The target is a bacterial NIPSNAP domain-containing protein.

Target sequence: MILEHRTYTFKPGTVDKWMKKYEADGLPVQKRHLNKFVGLYVSELGTLHTTVLMWAYDSLADREARRSAMYADPDWKKFISEVWALDAIQKQEVMIMNPASYSPPL

Starting minibinder: MEVKVTPRGRVVEVRFTQDGKILIFYFWENDEGNLSLITITWENVKLTQEEMLEFAKLAVKELRKHGFDQIIKIQLDFH

All structures and binding outcomes here are computed rather than measured.

Will the target be bound less tightly after K46Y/L47K? Prediction: No, about equally tightly. In this binder loop, K46 trades a salt bridge with target D87 for tyrosine packing against target W84, while position 47 loses its backbone hydrogen bond to W84. The salt bridge seems dispensable. Only improvements are carried forward, so the starting design remains the incumbent.

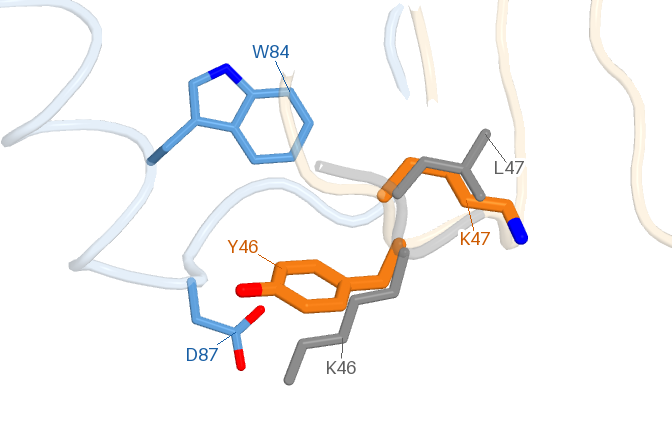
K46Y/L47K near target W84 and D87, with old side chains gray, new ones orange and target residues blue. Only one of the repeated predictions is pictured each time, with dashes for its possible hydrogen bonds; a bond that most other predictions lack is treated as absent in the text.

How does W42D/Q49S look for binding? Prediction: Very poor; binding deteriorates sharply. W42, on the binder's fourth strand, rests against target W84 and I89 through Q92, whereas Q49, on its first helix, only grazes the target. The variant cannot be placed reliably. Swapping a large ring for a small charge is the likelier cause, though this step cannot separate the changes.

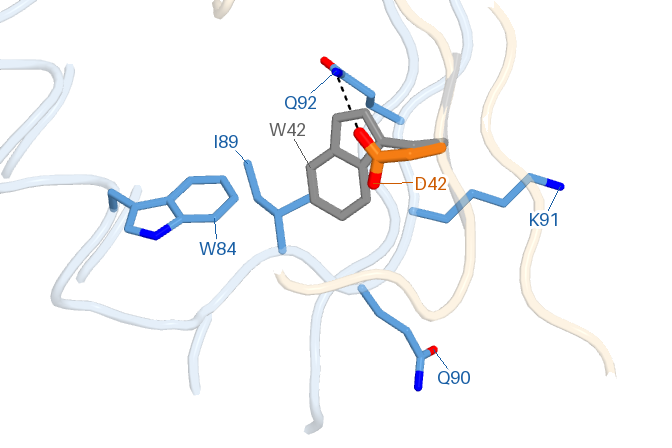
W42D with target W84 and I89 through Q92.

Is W42N anything to worry about? Prediction: Yes, binding worsens. Even an uncharged replacement leaves the binder's placement uncertain, suggesting that this incumbent relies on the tryptophan's broad packing.

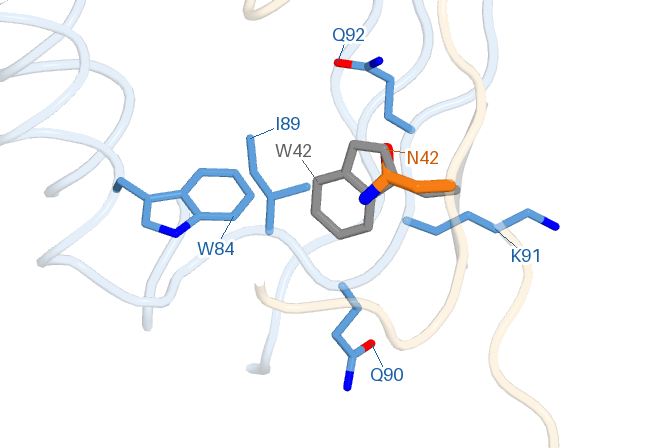
W42N with target W84 and I89 through Q92.

Does W28A/D77Q make the binder bind better? Prediction: No, binding stays about the same. Alanine on the binder's third strand gives up packing with target L60 and A61. In the binder's tail, Q77 loses salt bridges to target R6, R63 and R67 but still contacts target Y71. The contacts don't explain why such losses cost so little.

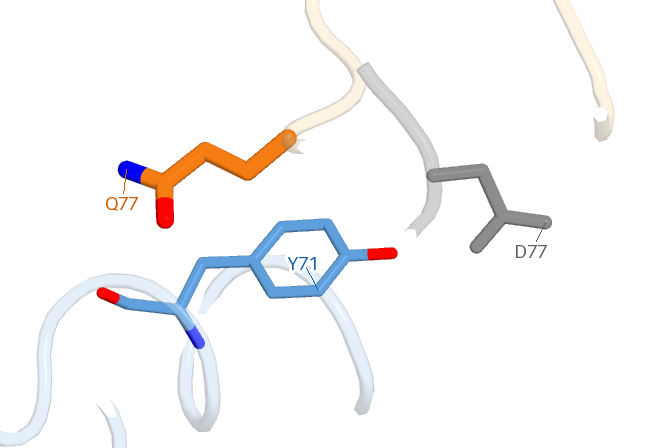
D77Q beside target Y71, with the old binder overlaid on the new pose.

Does binding rise after N44K/F78D? Prediction: No, it stays flat. Binder loop position 44 loses its backbone hydrogen bond with target Q90. In the tail, F78 packs against target I80 and W84; aspartate keeps the I80 contact and hydrogen-bonds to W84, perhaps compensating for the missing ring.

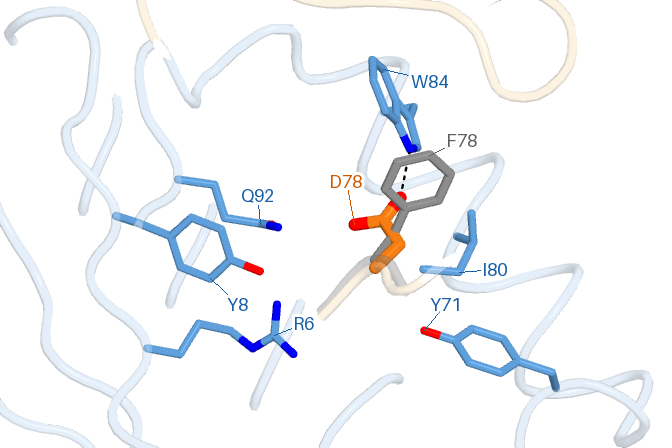
F78D among target residues including Y71, I80 and W84.

Will the target be held less tightly after W28I? Prediction: No, about as tightly. Tryptophan covers target L60 and A61, while isoleucine merely brushes L60. That helical patch appears to contribute little.

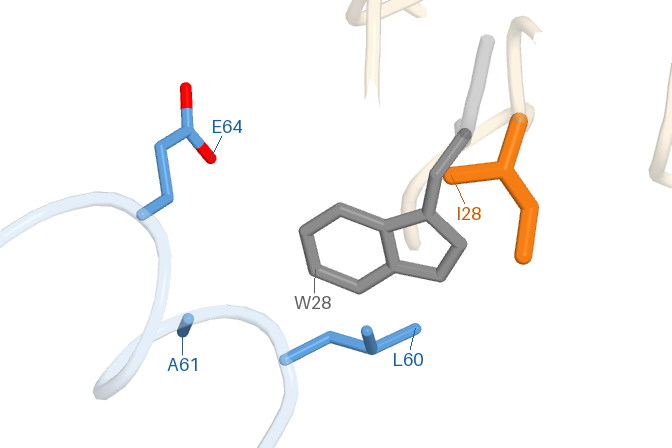
W28I facing target L60, A61 and E64.

How does N44R/K46A/L76F/D77E look? Prediction: Unremarkable, with binding essentially unchanged. Binder R44 keeps the backbone bond to target Q90, and binder position 76 still just skims target Y71. Alanine drops the bridge to target D87, and glutamate, despite matching aspartate's charge, loses the target's arginines. Again, these salt bridges look optional.

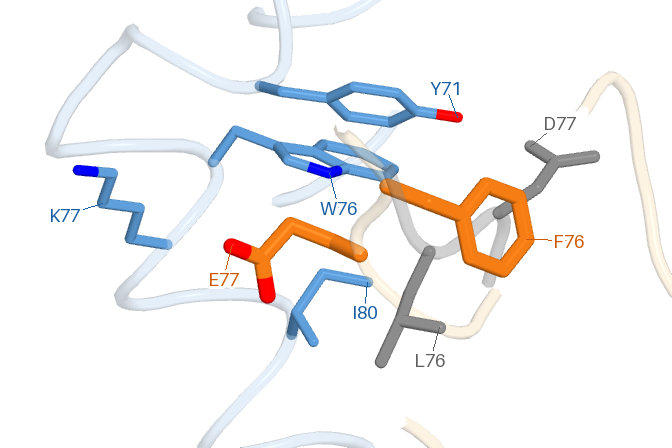
D77E/L76F near target Y71, W76, K77 and I80, with the old binder overlaid on the new pose.

Should W42F/F78I worry us? Prediction: No, it seems to leave binding alone. Binder F42 keeps packing with target I89 and Q92, plus the backbone bond to Q92, and binder I78 still reaches target W84. Smaller hydrophobic side chains apparently suffice.

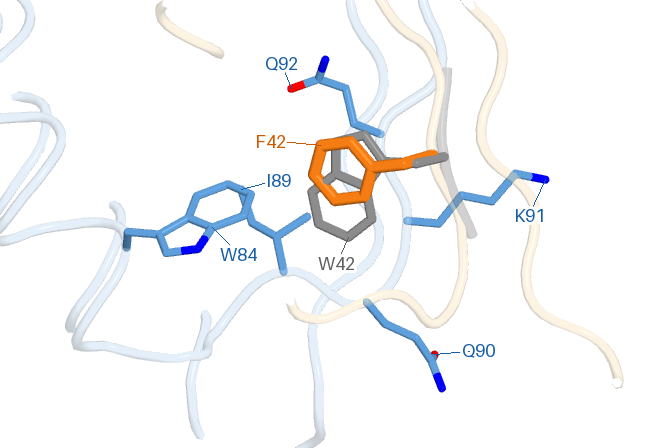
W42F with target W84 and I89 through Q92.

Does T41N make the binder bind better? Prediction: Yes, binding goes up. On the binder's fourth strand, both threonine and asparagine lie against target E93 and hydrogen-bond to the backbone of target V94. Elsewhere, binder Q49 gains packing with target I80, and binder E43 loses its salt bridge to target K91. These shifts don't readily explain the gain. The variant becomes the incumbent.

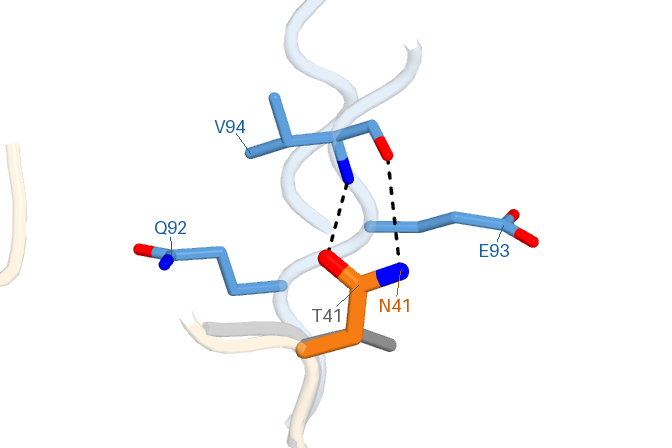
T41N alongside target Q92, E93 and V94.

With N41 in the binder, does binding rise after W42N? Prediction: No, it stays flat. Binder N42 gives up most of the ring's packing but hydrogen-bonds to the target backbone at Q90 and Q92. The same change scores worse with T41, so N41 may steady the strand pairing enough to make the ring optional.

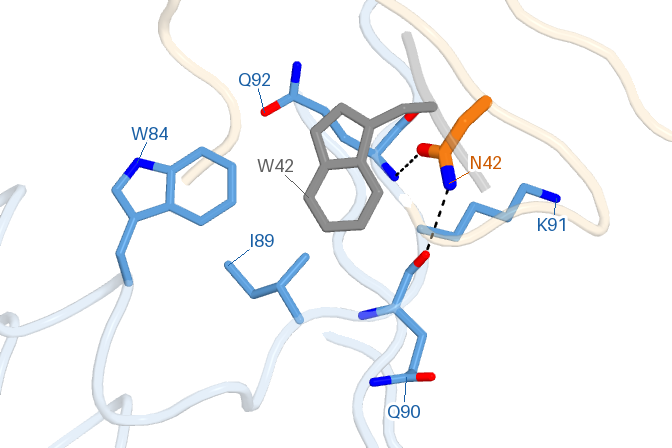
W42N beside target W84 and I89 through Q92.

Will the target be bound less tightly after Q49E? Prediction: No, about equally tightly. Glutamate on the binder's helix loses glutamine's contact with target I80. A charge is a poor partner for isoleucine, but the lost contact seems minor.

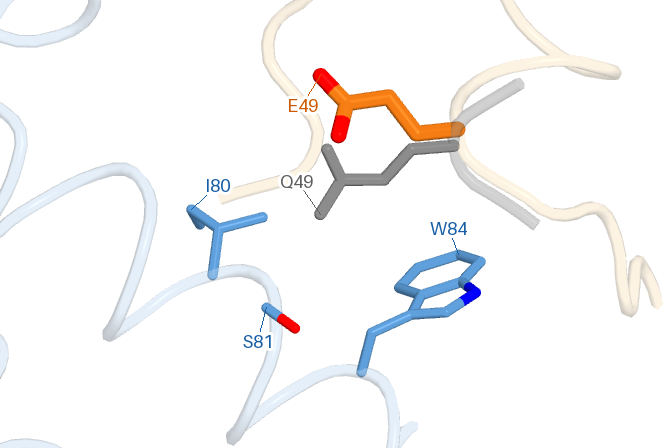
Q49E opposite target I80, S81 and W84.

How does N30T/N44Y/L47F/H79Y look for binding? Prediction: Poor; binding deteriorates. Binder strand position 30 still hardly meets target E64, F47 keeps the backbone bond to target W84, and Y44 loses the one to target Q90. The binder's last residue, H79, occupies a pocket lined by target residues including Y8, W18, I80 and V83. Tyrosine keeps most of those contacts but may crowd the site; no change is isolated here.

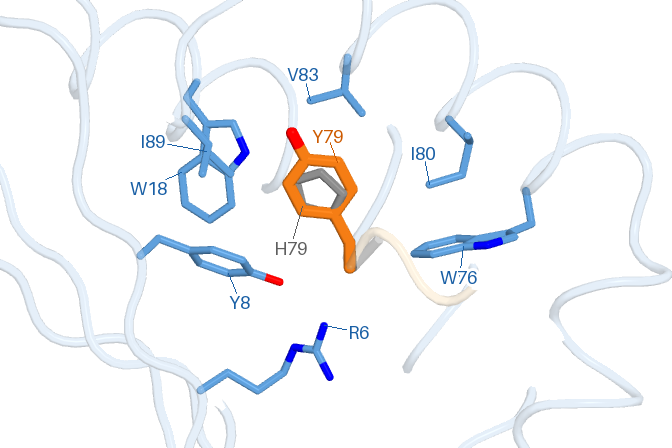
H79Y among target residues including Y8, W18, I80 and V83.

Is W28F cause for concern? Prediction: No, binding seems unaffected. The smaller ring keeps target L60 and lets go of A61, consistent with this position's tolerance of alanine and isoleucine.

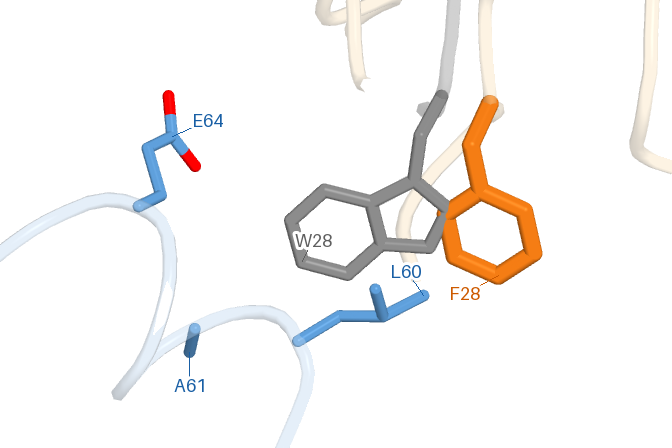
W28F facing target L60, A61 and E64.

Does I71P/F78L improve binding? Prediction: Yes, binding goes up. Binder L78 packs against target I80 and W84, where the incumbent's phenylalanine reaches only W84, and binder N44 gains a hydrogen bond to target Q90. Binder position 71 has no lasting target contact either way. Leucine may fit better, or proline may stiffen its loop; both changes carry forward.

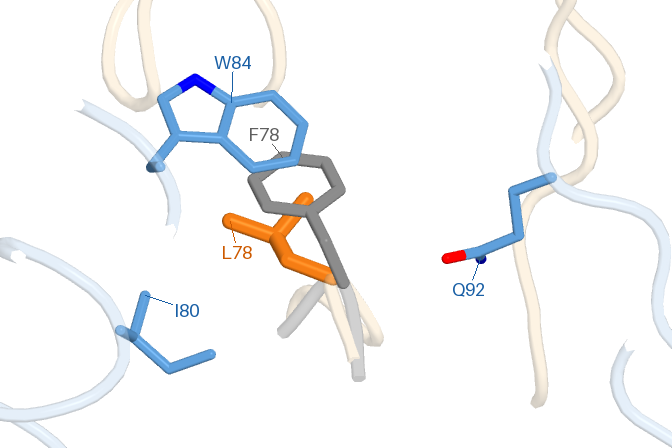
F78L with target I80, W84 and Q92.

Does binding rise after T39F/E43R/L47F/Q75I? Prediction: No, it stays flat. On the binder's fourth strand, F39 extends its packing from target V94 to I96, while R43 loses the salt bridge to target K91. In the binder's loops, F47 retains its backbone bond, and I75 keeps its packing but cannot hydrogen-bond to target S68. Gains and losses may cancel.

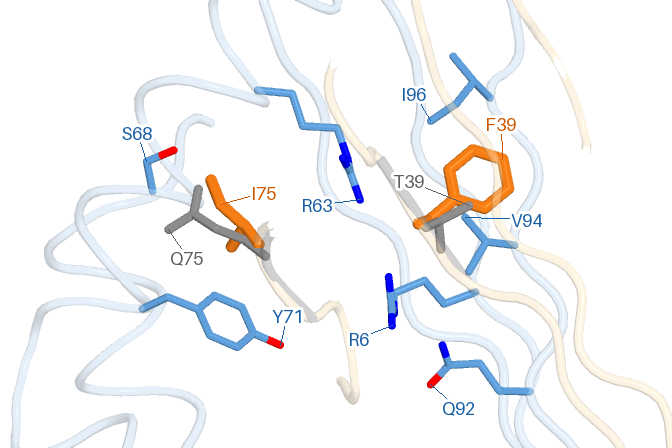
T39F/Q75I with target residues including S68, Y71, V94 and I96.

Will the target be held less tightly after Q49E/H79L? Prediction: No, about as tightly. Glutamate again loses target I80. Leucine touches less of the pocket, keeping target Y8, I80 and V83 but forfeiting histidine's hydrogen bond to target W18. That bond does not appear essential.

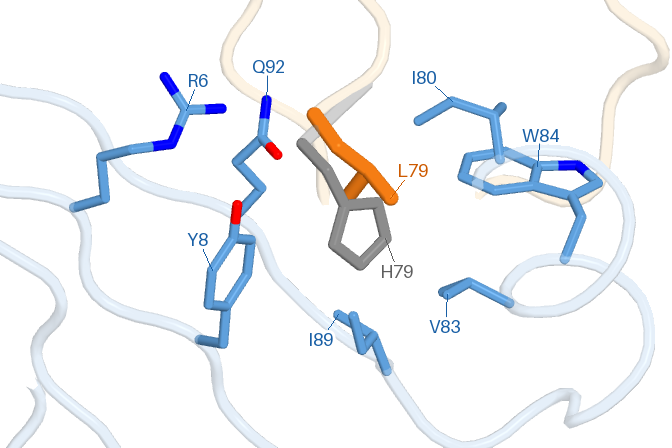
H79L among target residues including Y8, I80 and V83.

How does L37V/W42F/N44S/Q49L look? Prediction: Promising; binding improves. Binder F42 and S44 preserve their predecessors' contacts, and strand position 37 still has no stable contact with the target. Binder L49 adds target W84 to its packing against I80. Matching that hydrophobic patch plausibly helps, though the credit cannot be assigned to one change. All four enter the incumbent.

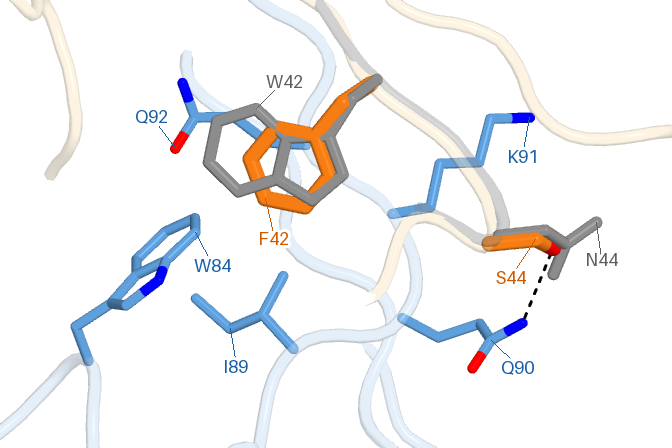
W42F/N44S with target W84 and I89 through Q92.

Should H79F worry us? Prediction: Yes, binding worsens. Phenylalanine touches more of the pocket, adding target Y8 and W84, but loses the hydrogen bond to W18. Since leucine is tolerated without that bond, the larger rigid ring is a likelier problem. It may displace the tail, where binder D77 loses backbone bonds to target R6 and Q92.

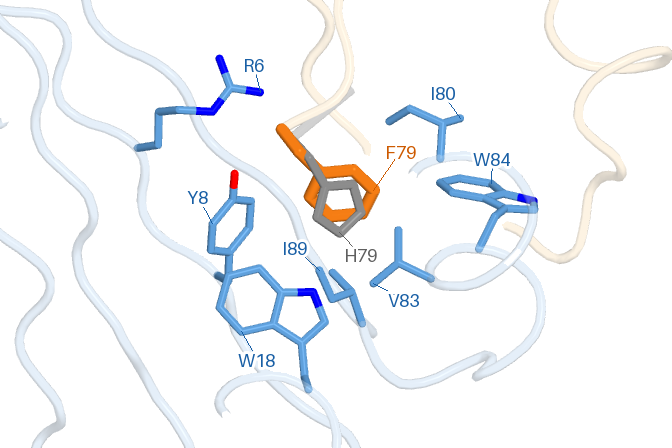
H79F among target residues including Y8, W18 and W84.

The best design in the series carries L37V/T41N/W42F/N44S/Q49L/I71P/F78L. Its interface is modelled with confidence, and it is predicted to bind far better than the start.

Final sequence: MEVKVTPRGRVVEVRFTQDGKILIFYFWENDEGNLSVITINFESVKLTLEEMLEFAKLAVKELRKHGFDQPIKIQLDLH

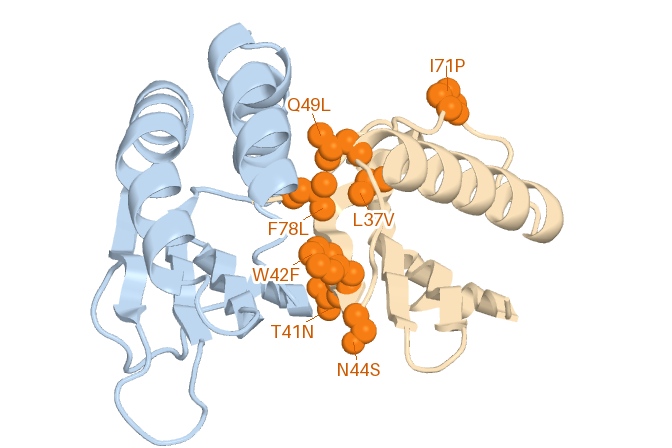
The final complex, with the target pale blue, the binder pale orange and side chains that differ from the start as orange spheres.

The predictions favor a binder whose fourth strand and following loop hydrogen-bond along target Q90 to V94. Asparagine at binder position 41 is the one change that improves the ranking on its own. Phenylalanine or tryptophan suits position 42, while asparagine there is tolerated only alongside N41.

They also favor hydrophobic side chains against target I80 and W84, with leucines at binder positions 49 and 78, though each arrives with other changes. The pocket around binder position 79 accepts histidine or leucine. Position 28 is permissive, and the salt bridges from binder positions 43, 46 and 77 look negotiable. The choices to avoid are phenylalanine at 79 and, judging from combined changes, tyrosine at 79 and aspartate at 42.